# Reshaping a nanobody against a Bacillales Aha1-like protein

Our target is the Activator of Hsp90 ATPase homolog 1-like protein from Bacillales, possibly a single domain of it: MIYQLYFSVSGEYEKIDYWVPLMNYFLSQSDTIEIHCWNEEAVVVEETKSMLKGSFETITENNLTIFKGNKALNVVTHLLSNNVNIEGEIKWFSIFLSKNSTTIFHSEHWGMEFFAPNVNEKDIAFIKSVMPIETNFNQYK

Our starting binder is this nanobody: DVQLQESGGGLVQAGGSLRLSCAASGSIDSLYRLGWWRQAPGKEREFVARISTSGSSYLADSVKGRFTISIDSAENTLALQMNRLKPEDTAVYYCFAKDDRIYWGQGTQVTVSS

Backbone model:
């Protein structure tokens, strides 16, 4: 059975130790990465641009800077190892993962809201194993 | 959109205290994060403190033990209590808030004289 899964942690939840395992799981299934940063987060925008070294297409839209490109080892390594800003939170407003132009997974609201449009029961069991107990899940067929 | 307005800035002697307030349009309880950044003349904006609506706080090392951040849900305000102020705390202090966007106030000047 395939489900759509929306899930979130409260803004009160301070630990983000779920984010790396969660992203690694879905990054392994993707071929394309899209990173959204608000323009107001100039440090994050410039750091991300520098890390990508022009390898991603850059678009400015609706007060966002959007970086889109093919999954590459250096990008994955950066996302999984250098993901916390000076405020102690996930750096990027949103990261969208896809395969063959089909949505795999969204990390949104600085890693506090998530969308997985095509997950089976094994995927859901994994997600629940890494997410905090207080995570709010909404599952649809 | 959330609109933010800072108040409480001013001139204070070194060793003194100030309390900054930030009033928000709409319910402050619906926001993920609230906090303060500051900018001294000729310097880049510097993180000061953030707080979640549950009251969990995170402060920059340069202000730990001297500053306290708090939310007053009844007054719908964010506050920054600044104690043992130093001349290097002189800056424009900006309130910020996050939901699906980031909002900034216009800033309030804090000047600490030696």

Let's look at the site, numbering each chain sequentially rather than by an antibody scheme. It is rich in acid, with target E12, E14, E40, E41, E87 and E89 in loops and E113 on a strand. Among them lie target W38, I86, H109, W110 and M112, which offer rings and nonpolar surface.

The nanobody starts with R33 in CDR1, R50 in CDR2 and K98 in CDR3 forming salt bridges to target glutamates. Its framework W37 and F47 cover target I86 and E87, and its Y32 rests against target H109 and M112.

Every structure and effect here is a prediction, with no binding measurement behind it. In each round, we compare a variant with the running best.

## Round 1: D100Y and R101W

We begin with D100Y and R101W in CDR3, and the variant ranks worse. Originally, binder D100 touches target H109 and hydrogen-bonds through its backbone to target W38, which binder R101 also contacts. The mutant cannot be placed reliably. Two large rings may crowd this spot, and we keep the starting design.

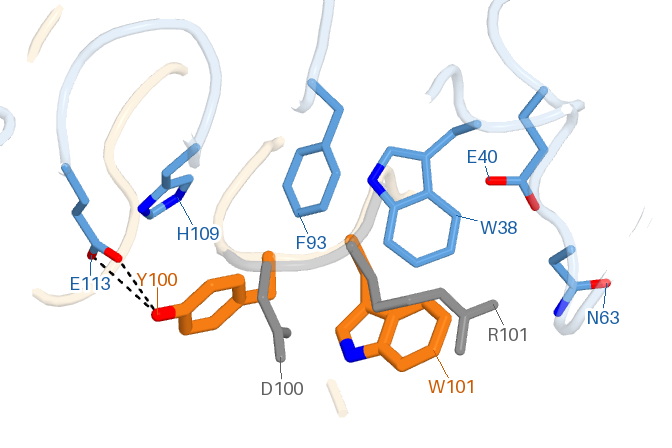
D100Y and R101W near target W38, E40 and H109, with old side chains in gray, new ones in orange and target residues in blue. Throughout, dashed lines are the polar contacts of just the one model drawn; the discussion ignores those that don't recur across predictions.

## Round 2: S52D, K98R and I102T

With S52D, K98R and I102T, the nanobody is less likely to bind, by the model. Binder S52 grazes target E12 and E14, so an aspartate could be repelled. Binder K98 bridges to target E87 and E89, while I102 lies against target E41 and W110. The variant's pose is too uncertain to show which change hurts, and we drop them all.

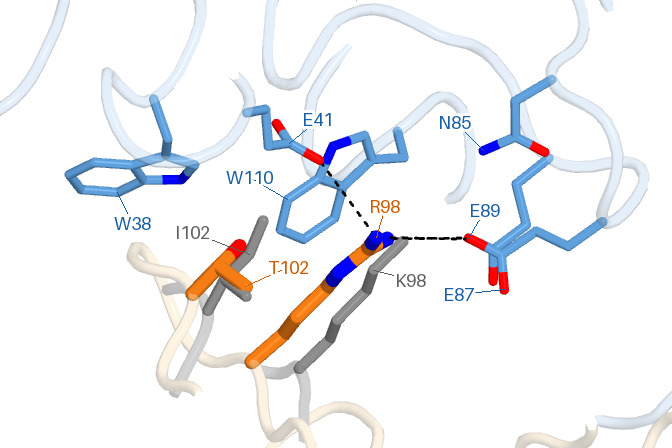
K98R and I102T beside target E41, E87, E89 and W110.

## Round 3: Y32F and Y58L

Next come Y32F and Y58L, together predicted to be beneficial. Without its hydroxyl, binder residue 32 loses the hydrogen bond to target E113. The ring shifts from target H109 toward G11 and W110, keeping M112. Binder L58 touches target E87, as the tyrosine did.

Elsewhere, binder F96 and W104 reach target E87 and E40, though R50 loses its bridge to target E89. The new packing may outweigh the lost polar contacts. This becomes the running best.

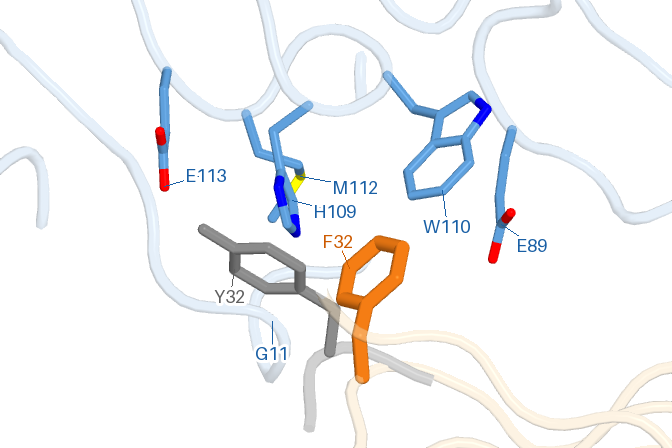
Y32F among target G11, H109, W110, M112 and E113.

## Round 4: D99N and D100S

Removing two CDR3 charges with D99N and D100S gives a design that is inferior by the score. You might expect less acid to help here. But the backbone hydrogen bond from binder D99 to target H109 disappears, as do those from D100 to target W38 and H109. Both replacements only skim the surface, and binder F32 slips off target M112. The loop seems less well seated, and we move on without it.

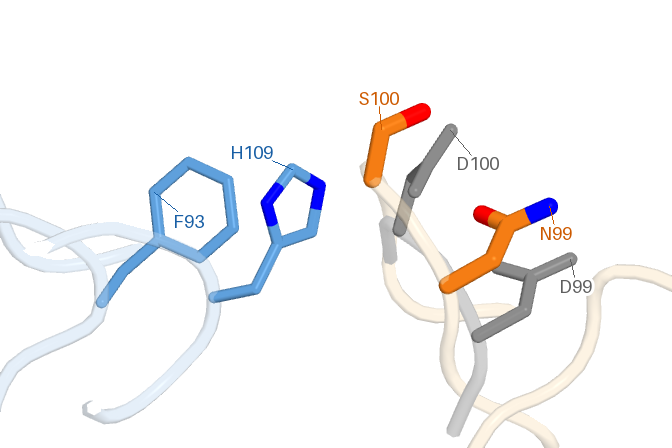
D99N and D100S next to target F93 and H109.

## Round 5: S54P and D100E

The pair S54P and D100E ranks worse. In CDR2, binder S54 rests on target E12, whereas the proline makes no lasting contact. Binder E100 keeps the backbone bond to target W38 and touches H109, but no longer hydrogen-bonds to it, perhaps because of its extra length. Either loss could matter, and the running best stands.

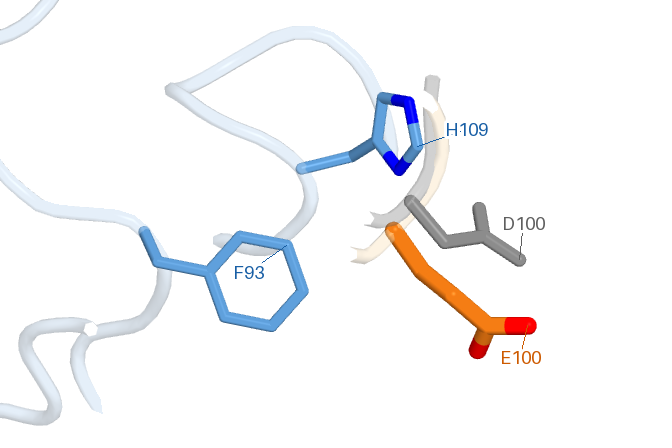
D100E alongside target F93 and H109.

## Round 6: S52T, D99K and I102P

Combining S52T, D99K and I102P yields a design that is superior by the score. Binder T52, with its added methyl, settles against target E14. K99 keeps the backbone bond to target H109 while reversing a charge, which plausibly suits the acidic site. P102 leaves target E41 but stays on W38 and W110, and may stiffen the loop.

Binder K98 gains a bridge to target E41, although S54 loses target E12 and D100 loses its bond to target W38. We carry all three mutations forward, unable to divide the credit.

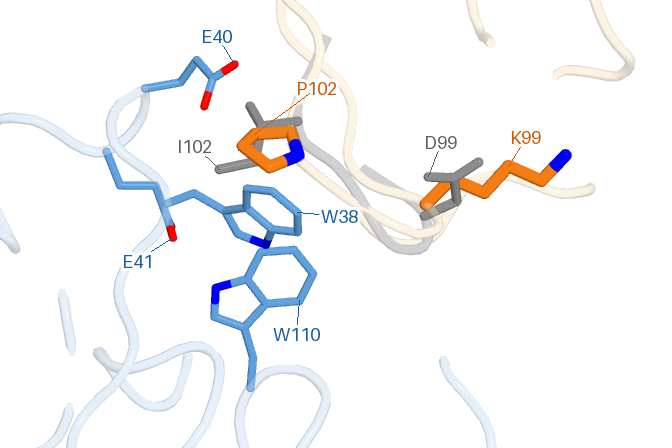
I102P and D99K with target W38, E40, E41 and W110.

## Round 7: F32Y, R101E and P102L

Now F32Y, R101E and P102L are predicted to be strongly deleterious. In the running best, binder F32 touches target G11, E89, W110 and M112, while R101 and P102 share target W38. The variant has no dependable placement. Turning an arginine into an acid near target E40 is a reasonable suspect, though it is not tested alone. We discard the set.

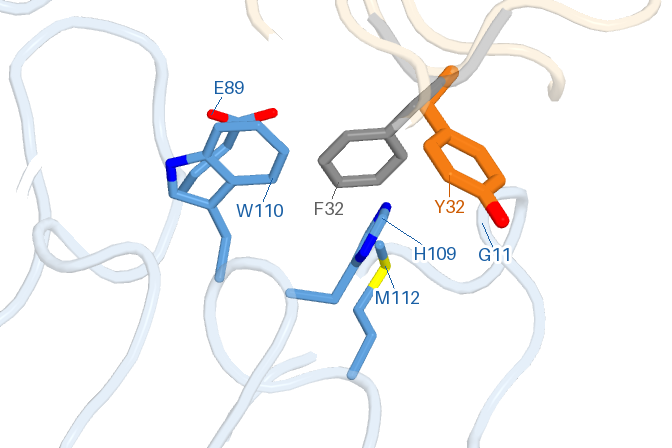
F32Y, with the variant laid onto the earlier design's pose, near target G11, E89, W110 and M112.

## Round 8: R33G, L58F and F96Y

After R33G, L58F and F96Y, the design ranks far worse, and the model cannot settle on a complex. Binder R33 normally bonds to the backbone of target G11 and pairs with E89, and glycine has no side chain for either job. That seems the likeliest cost, although the other mutations both alter residues touching target E87. None is kept.

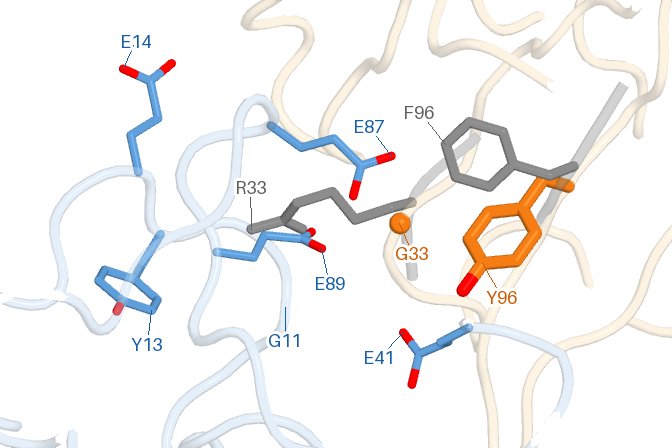
R33G and F96Y facing target G11, E14, E87 and E89.

## Round 9: F32Y, L58Y and K98L

The variant carrying F32Y, L58Y and K98L is much less likely to bind, by the model. Binder K98 bridges to target E41, E87 and E89, so leucine removes the countercharge from an acidic cluster. With no trustworthy pose, we cannot see what the tyrosines do. The starting design accommodates both, which points suspicion at K98L. The running best is unchanged.

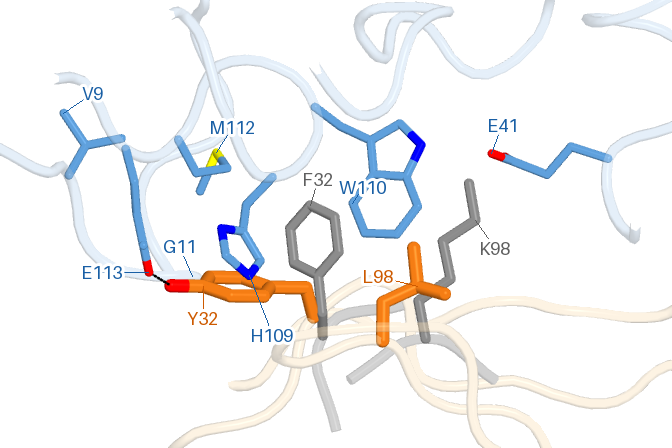
K98L and F32Y amid target G11, E41, H109, W110 and M112.

## Round 10: T53S and D100W

Here T53S and D100W prove inferior by the score. Binder residue 53 only brushes target E12, before and after. W100 leans on target W38, where the aspartate now makes just glancing contact. So we gain an aromatic contact and still lose ground, a result the contacts don't explain. We leave both behind.

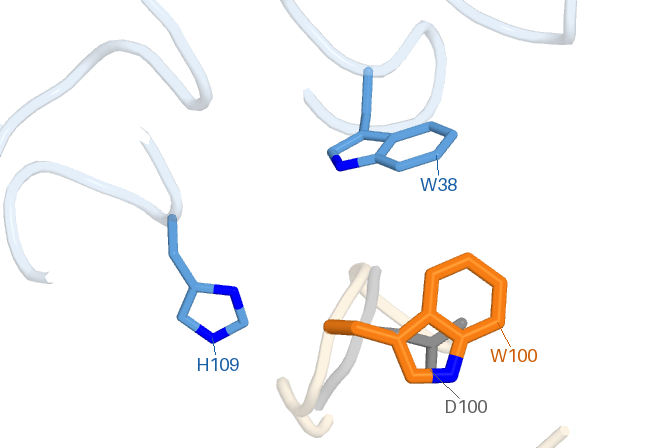
D100W beside target W38 and H109.

## Round 11: L31F, L58F and F96L

Three hydrophobic swaps, L31F, L58F and F96L, rank better. Binder F31 just reaches target G11, F58 lays a ring against target E87, and L96 largely withdraws from that glutamate.

Around them, binder F32 moves from target G11 and W110 to H109 and E113. Binder R50 gains a bridge to target E14, while K98 loses the one to target E41. The benefit may come from this overall reseating, and we have a new running best.

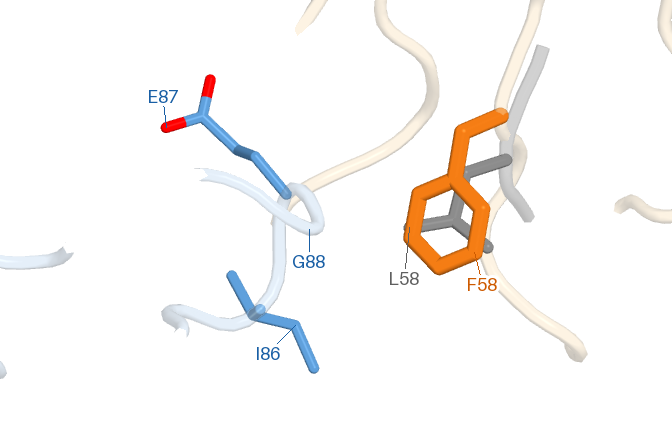
L58F against target I86, E87 and G88.

## Round 12: F58L, K98H and K99E

Together, F58L, K98H and K99E are predicted to be highly deleterious, and the pose becomes unreliable. Binder F58 loses the ring that lay against target E87. Histidine, shorter and mostly neutral, is a poor substitute for binder K98 in its bridge to that same glutamate. E99 adds negative charge near target H109 and W110. Electrostatics probably contributes, and we retain none of these.

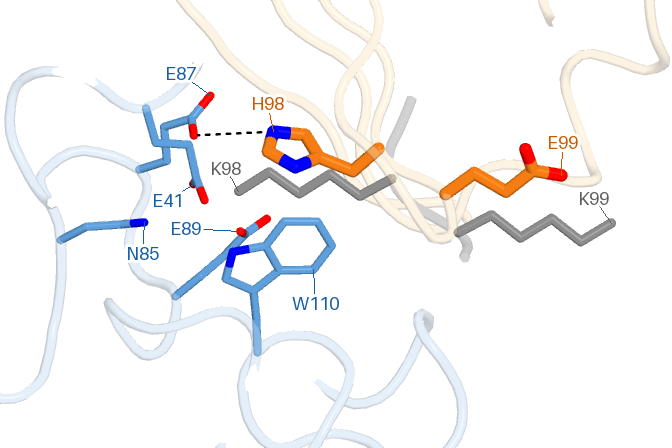
K98H and K99E near target E41, E87, E89 and W110.

## Round 13: R50S and S56P

In CDR2, R50S and S56P rank far worse. Binder R50 bridges to target E14 and E89 and bonds to the backbone of E87. Serine manages a hydrogen bond to target E87, but no salt bridge. P56 still touches target E14, without the old serine's hydrogen bond.

Binder R33 picks up target E87 but releases the G11 backbone, and F32 trades target H109 and E113 for W110. These adjustments apparently cannot compensate, so the running best holds.

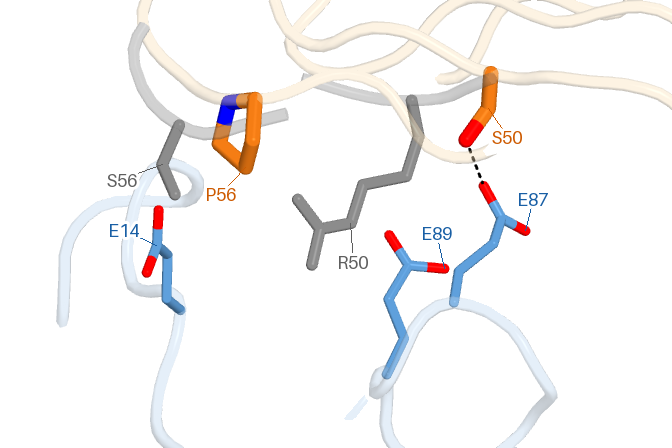
R50S and S56P opposite target E14, E87 and E89.

## Round 14: F31D, T53V and R101Q

With F31D, T53V and R101Q, the design is markedly inferior by the score and has no convincing pose. By now, binder T53 hydrogen-bonds to the backbone of target G11 and E12, and valine has its shape without its hydroxyl. D31 brings acid near the same target loop, while Q101 removes a positive charge beside target W38. Any of these could contribute, and all are dropped.

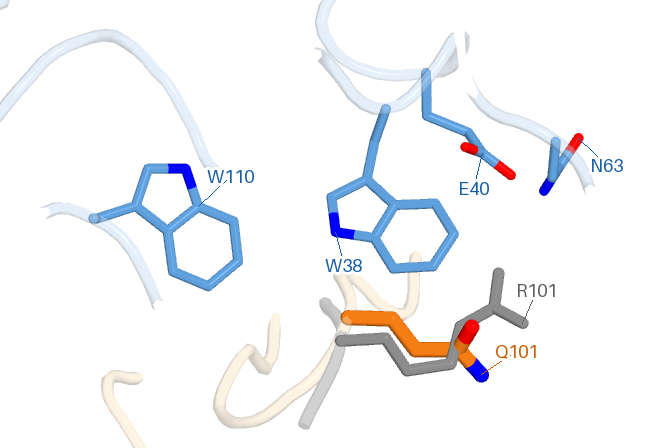
R101Q near target W38, E40, N63 and W110.

## Round 15: F32Y and F58Y

Adding hydroxyls through F32Y and F58Y makes the nanobody more likely to bind, by the model. Binder Y32 keeps the ring's contacts with target H109, M112 and E113 and adds a hydrogen bond to E113. Y58 stays against target E87, while binder S56 loses its bond to target E14.

Notice that these are the tyrosines we gave up in round 3. Their value seems to depend on the surrounding sequence, and this time the ring at 32 already sits by target E113. We keep both.

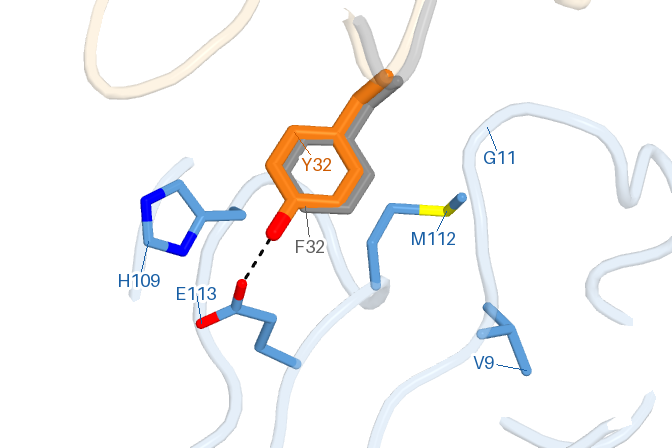
F32Y beside target H109, M112 and E113.

## Round 16: R50E and D100T

The mutations R50E and D100T leave the design ranking far worse, with no credible placement. Binder D100 only grazes target W38, F93 and H109, but R50 pairs with target E14 and E89. Putting another glutamate there would be expected to turn attraction into repulsion. We keep neither.

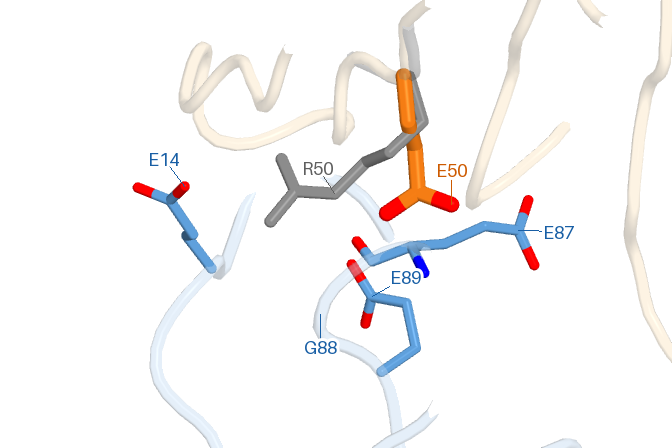
R50E, with the variant laid onto the earlier design's pose, facing target E14, E87 and E89.

## The resulting nanobody

The overall best comes from round 15. It has a confidently predicted interface and ranks far better than the start, from which it differs by L31F, S52T, F96L, D99K and I102P.

Here is its sequence: DVQLQESGGGLVQAGGSLRLSCAASGSIDSFYRLGWWRQAPGKEREFVARITTSGSSYLADSVKGRFTISIDSAENTLALQMNRLKPEDTAVYYCLAKKDRPYWGQGTQVTVSS

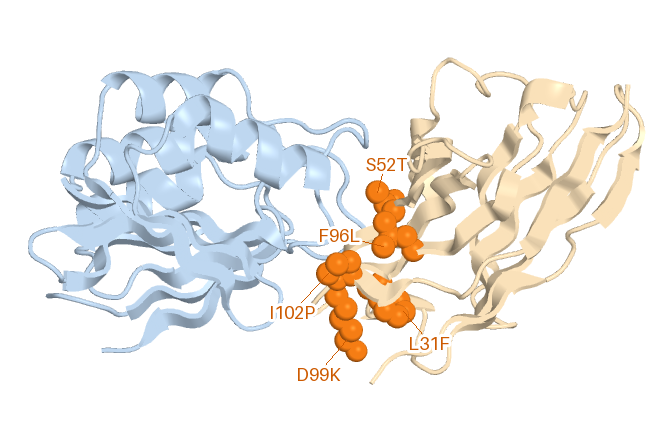
The whole final complex, with the target in pale blue, the binder in pale orange and side chains that differ from the start as orange spheres.

## What this target wants

The predictions favor long, positive side chains facing the glutamates. Binder R33 pairs with target E89, R50 with E14 and E89, K98 with E87, and R101 with E40. Every variant that replaces one of these loses, even the one with K98R, though always alongside other mutations.

They also favor rings around those charges: binder Y32 against target H109, M112 and E113, W37 and F47 over target I86 and E87, Y58 on target E87, and P102 against target W38 and W110. In CDR2, small hydroxyl-bearing residues at 52, 53, 54 and 56 fit along the target loop from G11 to E14.

The predictions argue against adding acids, stripping away the basic anchors or putting prolines at binder 54 and 56. They also favor leaving binder D100 alone, since no variant that changes it comes out ahead. On this acidic site, the modelled preference is for positive charge in the right places, supported by close packing.